# Changes to a nanobody against an ACT domain-containing protein

The target is an ACT domain-containing protein from unclassified candidate division KSB1.

Target sequence: MEKVQELFVILEDKPRALGELMKILSNNDVKILSIGVFVDSAKLIVNEPEETKKLLLSHNYAVEIRDVLKVQIDNSPKELAYITERIGHVGINISHAYGTTNARTNQLTLILDVADVKTALSLFS

Starting nanobody, numbered sequentially along the chain: QVQLVESGGGLVQAGGSLRLSCAASGITSPPSYMAWYRQDPGKQRALVARIWPNGAAIYDDSVKGRFTISRDNAKNTVHLQMNSLKPEDTAVYYCNAYSSSTDENYWGQGTQVTVSS

Co-folded model of the target and the binder:
């Protein structure tokens, strides 16, 4: 479990908006480690978050870097329930979650957008 | 090079106790968590217990109340105290450590636990 930097990119809900963003990232060799796309935004974990922010600002995107929580565990409802219940018991809201599973290893990687990343981490540090 | 070495397995009668230990060497920063898994023939490894650096832990329901996981963060060592052992606890037990900085899972070679009736 780790604090990581997320790019929060304002993205209009219209055709080609995501494709245009991805083309800029691809043309500049940005490695996307995780991605979540929502109605009005794209949320990205990338290899070089500060440089990618500068790049996207230069292309007139509204972008911010945010701290989020990265969780790597077994793909198990019990483990996920334990972690999320422990965070919730101290009054920390989880506003968004996105991630992926690895079917070969049965591992789950989640990005959790929590109100207080530092306190949430301390529950497991 | 990261190495995990398990110890403390063996043959024990039902109702007995064992203490498994695992030392991680070659790690430059403390693992985000350490764990014990078991493997039965022909099955995937299954989580027995996981522990985070602050001592928060989760257990499989079949071992809750009988097994205790603990860790020494300074030595990168994890232990599993196995009490009230049952024949169904017979398996190969594997040590696991996860490093979030490298996004790597490390595994030991396994130690056999055999519980006779």
């Amino acid at each position: 479990m780790e604090k990581v930097q997320e790019l929060f990119v304002i993205l209009e809900d219209k055709p080609r908006a995501l494709g245009e963003l991805m083309k800029i990232l691809s043309n500049n060799d940005v490695k996307i480690l995780s991605i979540g796309v929502f109605v009005d935004s794209a949320k990205l974990i990338v290899n070089e978050p500060e440089e990618t922010k500068k790049l996207l600002l230069s292309h007139n995107y509204a972008v911010e870097i945010r701290d989020v929580l990265k969780v790597q565990i077994d793909n198990s409802p019990k483990e996920l329930a334990y972690i999320t219940e422990r965070i919730g018991h101290v009054g920390i809201n989880i506003s968004h979650a996105y991630g992926t599973t690895n079917a070969r290893t049965n591992q789950l990687t989640l990005i959790l957008d929590v109100a207080d990343v530092k306190t949430a981490l301390s529950l497991f540090s | 090079q990261v190495q995990l070495v398990e110890s403390g397995g063996g043959l024990v009668q039902a109702g007995g106790s064992l203490r498994l230990s695992c030392a991680a060497s070659g790690i430059t920063s403390p693992p985000s968590y350490m764990a014990w898994y078991r493997q039965d023939p022909g099955k995937q490894r299954a989580l027995v217990a996981r522990i985070w650096p602050n001592g928060a832990a989760i257990y499989d329901d079949s071992v809750k109340g009988r097994f205790t996981i603990s860790r020494d963060n300074a030595k990168n060592t994890v232990h599993l105290q196995m009490n009230s052992l049952k024949p169904e606890d017979t398996a190969v037990y594997y040590c696991n450590a996860y490093s979030s900085s490298t996004d790597e899972n490390y595994w030991g070679q396994g130690t056999q636990v055999t519980v006779s009736s």

All structures and binding outcomes here are computed, and none has been measured.

Trial 1. After A57T, predicted affinity is greatly reduced. In the parent sequence, meaning the best design so far, A57 of CDR2 only grazes target Y82. The variant has no reliable modelled pose. A β-branched side chain may fit poorly here, but so slight a contact does not explain the loss.

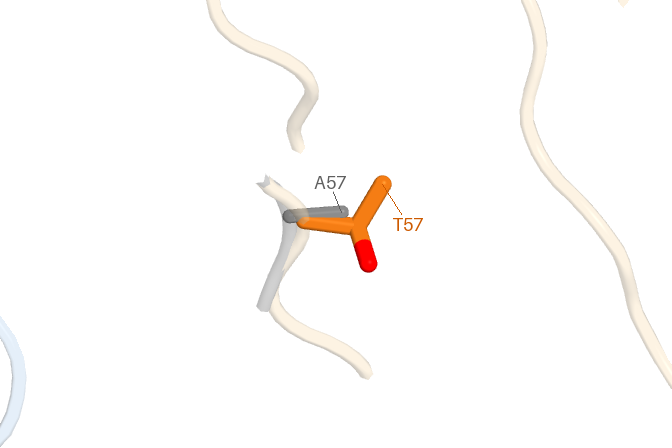
A57T, with the old side chain gray and the new one orange; target residues, blue in close-ups, are too distant to appear here. The close-ups each come from a single predicted structure, whose polar contacts are dashed; some don't hold up in repeat predictions, and the text doesn't count them.

Trial 2. With R50N, A56E and Y98S in place, the binder is expected to bind far worse. Originally R50 forms salt bridges with target D74 and E79, A56 brushes target Y82, R86 and L123, and Y98 rests against target Q72. The variant cannot be placed confidently. Losing a positive charge beside two carboxylates is a plausible cause, though no change is isolated.

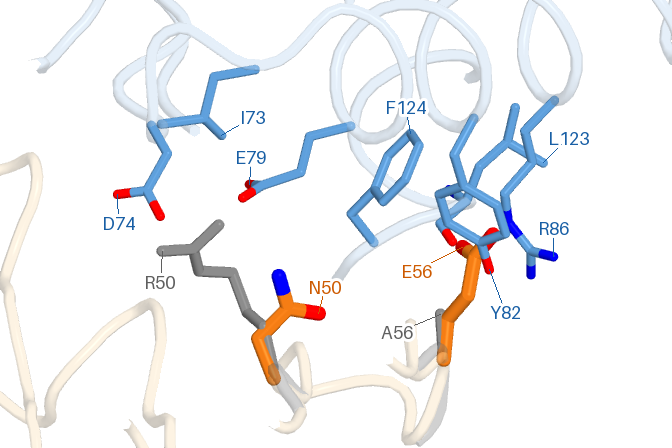
R50N and A56E overlaid on the parent pose, with target D74, E79, Y82, R86 and L123.

Trial 3. Carrying Y33R, N54D and S100G, the binder is modelled as binding more loosely. In the parent sequence, Y33 hydrogen-bonds to the backbone of target Q72, N54 to that of target S122 and L123, and S100 contacts target E2. Aspartate lacks asparagine's donor amide, which may matter, but the pose is uncertain and any of these changes could contribute.

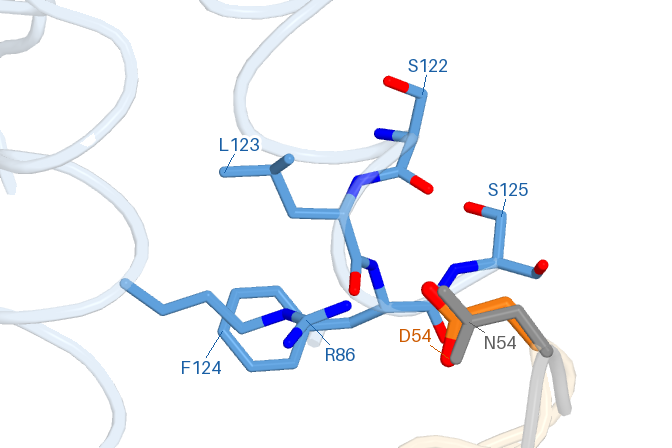
N54D overlaid on the parent pose, with target R86 and S122 through S125.

Trial 4. Applied alone, N54Y is predicted to be strongly detrimental. Besides its side-chain hydrogen bonds, binder N54 lies against target F124 and S125 and shares a backbone hydrogen bond with S125. No dependable pose emerges with tyrosine, whose ring probably cannot reproduce this close polar fit.

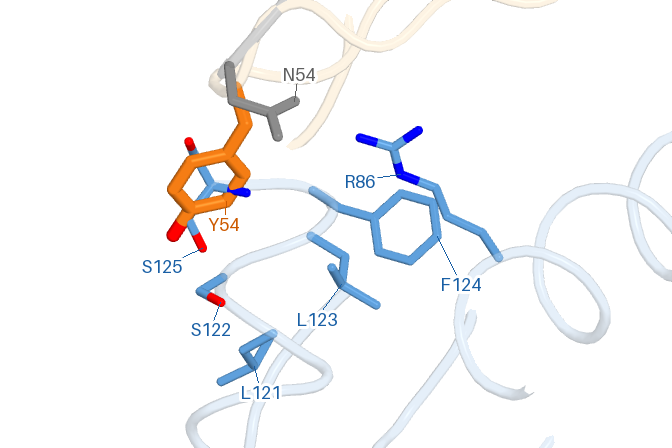
N54Y overlaid on the parent pose, with target R86 and L121 through S125.

Trial 5. For predicted binding, S32N with R50I is very harmful. Binder S32 only skims target M1, while isoleucine at 50 cannot make arginine's salt bridges to target D74 and E79. The new pose is unresolved. Lost charge pairing is again a reasonable inference, but S32N may also hurt.

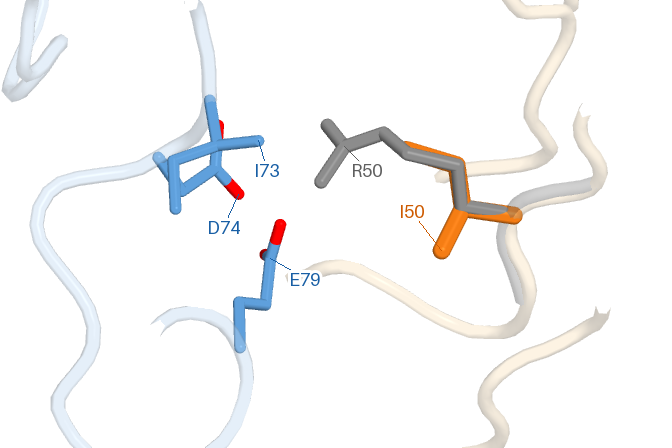
R50I overlaid on the parent pose, with target I73, D74 and E79.

Trial 6. Combining S32W and R50E sharply weakens computed affinity. Tryptophan adds bulk near target M1, and glutamate would face target D74 and E79 with their own charge. Repulsion, crowding or both could be responsible, and there is no trustworthy pose to distinguish them.

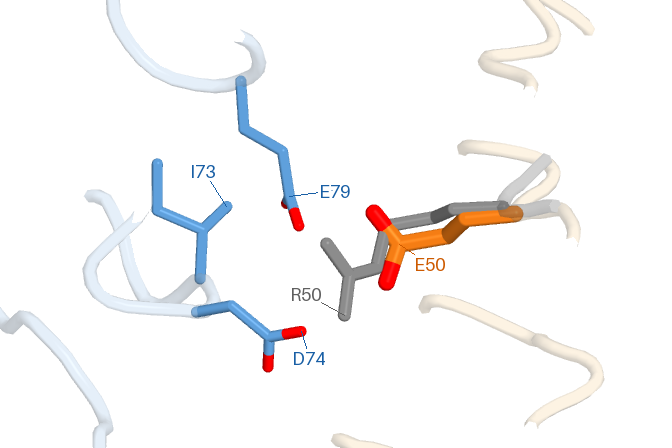
R50E overlaid on the parent pose, with target I73, D74 and E79.

Trial 7. After N54T, predicted affinity is reduced. Threonine is small and polar, yet the variant lacks a reliable pose. Its hydroxyl probably cannot reach the backbone of target S122 and L123 as the amide does. Taken with tyrosine's result, this suggests that the site needs asparagine's particular geometry.

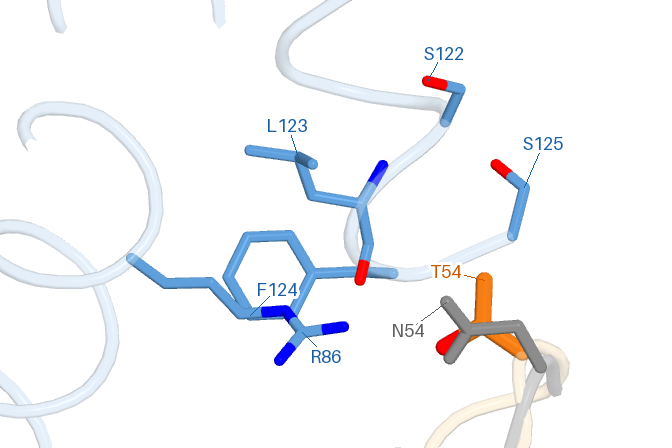
N54T overlaid on the parent pose, with target R86 and S122 through S125.

Trial 8. With Y33N, S101V and N105Y in place, the binder is expected to bind better, and this becomes the parent sequence. N33 keeps the hydrogen bond to the backbone of target Q72. S101 grazed target E2, whereas V101 makes no lasting contact. Where N105 hardly reached target Q107, Y105 lies against target Q72 and Q107 and hydrogen-bonds to the backbone of Q72 and I73. That added contact may outweigh the loss of backbone hydrogen bonds from binder N54 to target S125 and binder Y59 to target K78, although the changes are not tested separately.

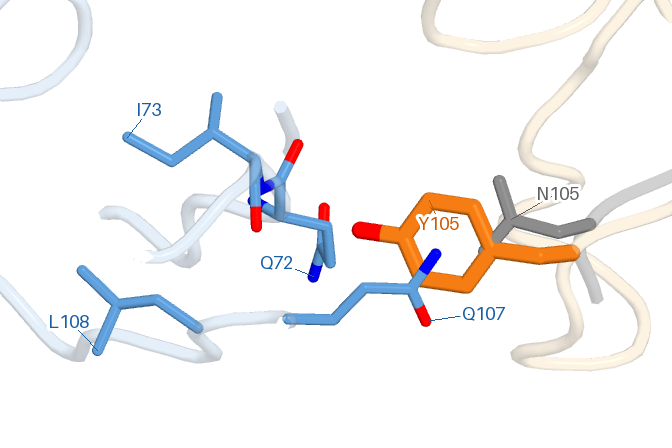
N105Y with target Q72, I73, Q107 and L108.

Trial 9. Carrying Y98T and Y105I, the binder is modelled as binding much more loosely. Both CDR3 tyrosines lean on target Q72, and Y105 also supplies hydrogen bonds. With both shortened, the pose becomes uncertain. Too little contact may remain around Q72, but neither change can be blamed individually.

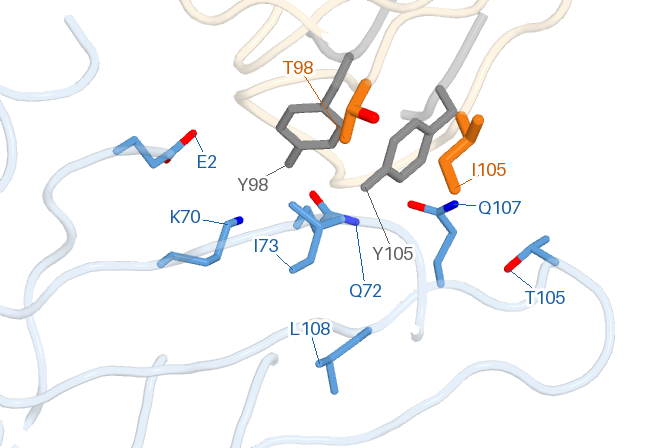
Y98T and Y105I with target K70, Q72, I73 and Q107.

Trial 10. Applied together, R50V and Y105P are predicted to be strongly detrimental. Binder R50 now touches target I73 as well as pairing with D74 and E79. Valine removes that charge and reach, while proline removes the ring beside target Q72 and Q107 and may distort the binder backbone. No convincing pose remains.

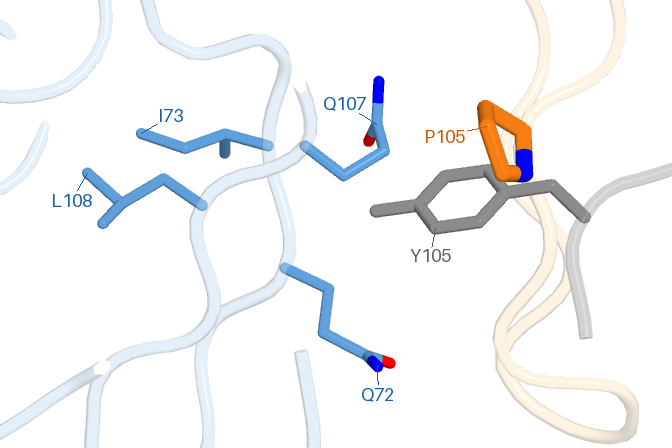
Y105P with target Q72, I73, Q107 and L108.

Trial 11. For predicted binding, Y105F is about neutral, and the parent sequence keeps tyrosine. F105 stays against target Q72 and Q107 but gives up the hydrogen bonds, while binder N54 regains its backbone bond to target S125. The hydroxyl therefore seems dispensable, with shape probably mattering more.

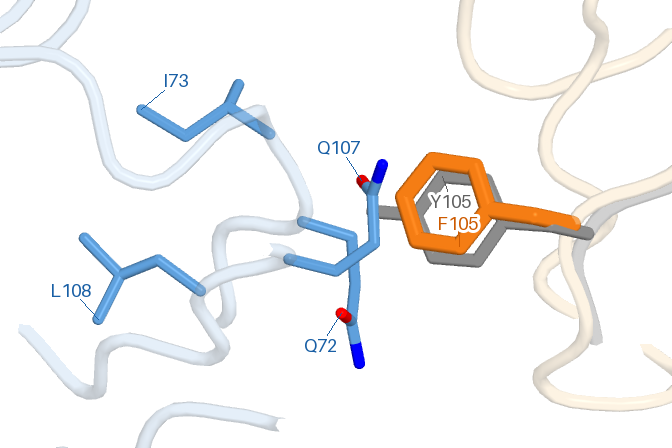
Y105F with target Q72, I73, Q107 and L108.

Trial 12. S32Y greatly weakens computed affinity. This CDR1 serine has only a glancing contact with target M1, and the variant cannot be placed reliably, so the contacts offer little explanation. Space may be limited, which would also cast suspicion on the larger residues at 32 in trials 5 and 6.

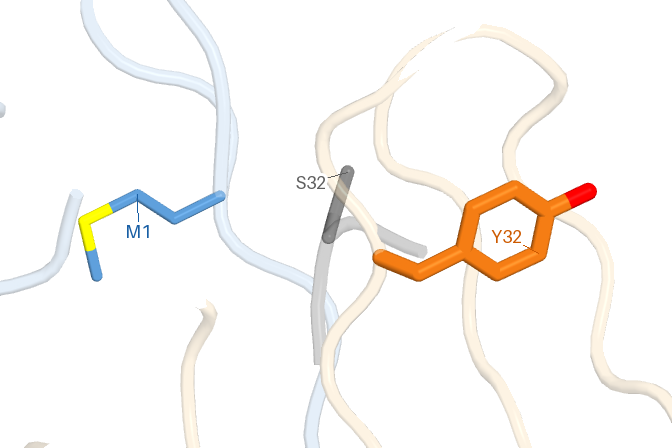
S32Y overlaid on the parent pose, with target M1.

Trial 13. After I58A, predicted affinity is improved, and the change is carried forward. Binder I58 touches target K78, E79 and Y82, whereas alanine reaches only Y82. Elsewhere, binder Y37 gains a hydrogen bond to target Q107, binder L47 meets target D74, and binder R50 loses its salt bridge to D74. Removing a β-branched side chain may let the interface settle differently.

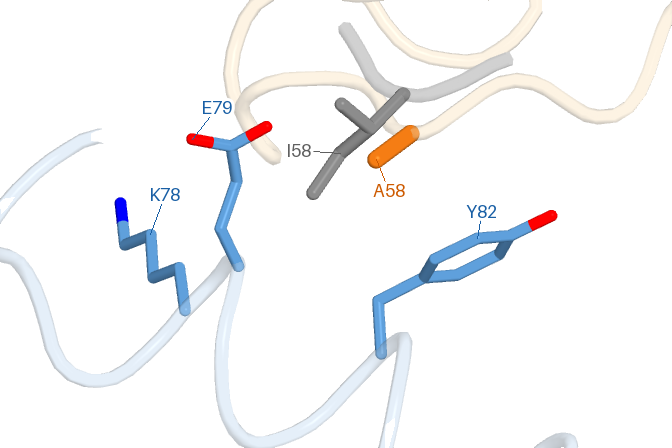
I58A with target K78, E79 and Y82.

Trial 14. With A58F and Y105I in place, the binder is expected to bind far better, and both enter the parent sequence. F58 restores contact with target K78 and E79 while keeping Y82, and a flat ring may suit this helical surface better than isoleucine did. I105 still meets target Q72 and Q107, without the hydrogen bonds Y105 had been making to target Q107 and the I73 backbone. Binder S100 also regains contact with target E2. Neither change earns sole credit, but isoleucine's acceptance here points suspicion at Y98T in trial 9.

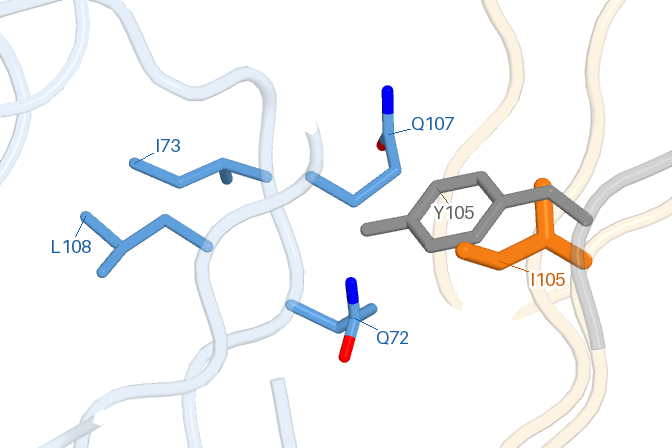
Y105I with target Q72, I73, Q107 and L108.

Trial 15. Carrying A57Y, the binder is modelled as binding much more loosely. The backbone of binder residue 57 hydrogen-bonds to target Y82 both before and after, so the contacts do not explain the drop. Together with A57T, it suggests that this position needs a small side chain.

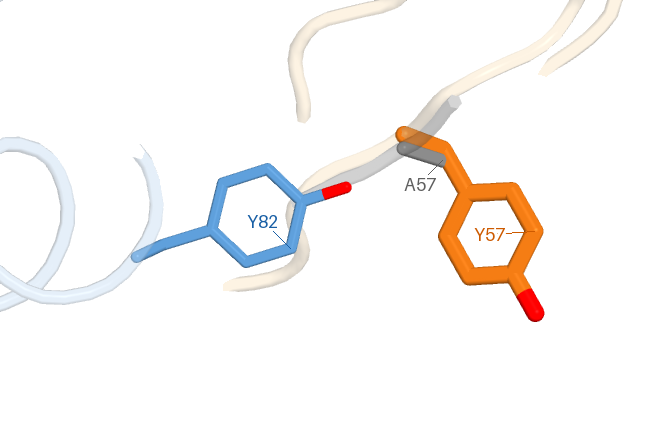
A57Y with target Y82.

Trial 16. Applied together, Y98F, D103R and I105V are predicted to be strongly detrimental. F98 keeps the contact with target Q72, as does V105, which no longer reaches target Q107. Binder D103 forms a salt bridge with target K70, whereas R103 puts positive charge beside that lysine. Repulsion is a likely contributor, though it is not isolated.

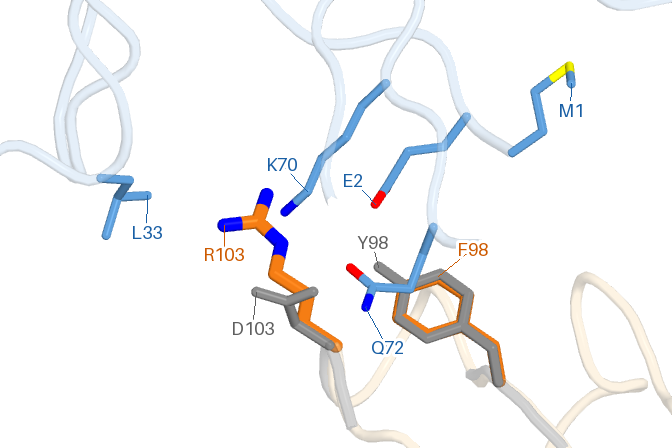
Y98F and D103R with target E2, K70 and Q72.

Trial 17. For predicted binding, Y98H is harmful. Histidine stays against target Q72 and adds a hydrogen bond to its backbone, but binder N33 loses its own bond there. Contacts from binder R50 to target I73 and binder S100 to target E2 also disappear. The new bond apparently fails to repay these losses.

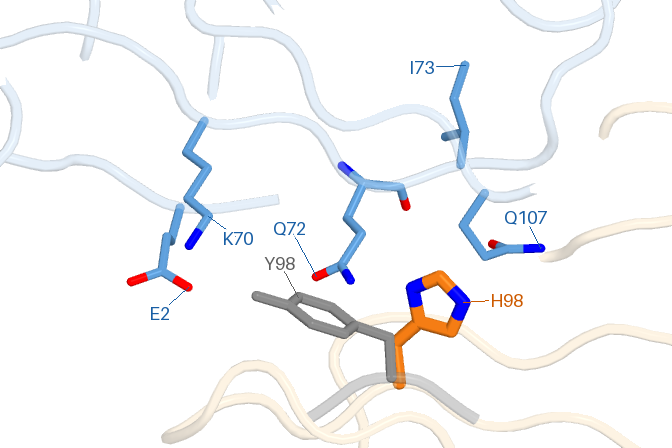
Y98H with target E2, K70, Q72, I73 and Q107.

Trial 18. S100L weakens computed affinity. Serine and leucine both contact target E2, so the contacts alone give no reason. A larger, nonpolar side chain may be a poorer neighbour for that carboxylate.

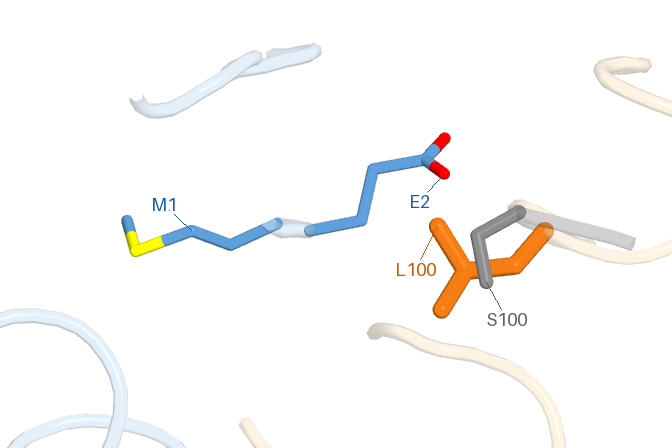
S100L with target M1 and E2.

The best design comes from trial 14. It carries Y33N, I58F, S101V and N105I relative to the start, and is predicted to bind far better, with a confidently modelled interface.

Final sequence: QVQLVESGGGLVQAGGSLRLSCAASGITSPPSNMAWYRQDPGKQRALVARIWPNGAAFYDDSVKGRFTISRDNAKNTVHLQMNSLKPEDTAVYYCNAYSSVTDEIYWGQGTQVTVSS

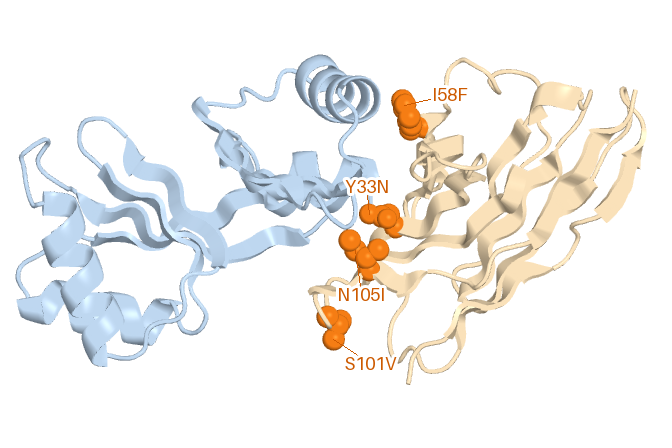
The final complex, with the target pale blue, the binder pale orange and side chains that differ from the start as orange spheres.

Against the target's helices, the predictions favor a binder with positive R50 at target E79, aromatic F58 across target K78, E79 and Y82, and the N54 amide at the backbone of target S122 and L123. Binder W52 lies against target Y82, I83 and F124, while framework Y37, L47 and D61 engage target D74, E79 and K78 respectively, although none of these four is varied.

Along the target's strands, they favor a hydrogen bond from binder N33 to the backbone of target Q72, tyrosine at 98 against that glutamine, acidic D103 opposite target K70, and small, polar S100 beside target E2. Binder position 105 appears to need enough bulk to span target Q72 and Q107, but no hydroxyl.

They disfavor enlarging binder S32 or A57 and replacing N54. Designs that remove or reverse the charge at 50, or reverse it at 103, also fare badly, though always alongside other changes.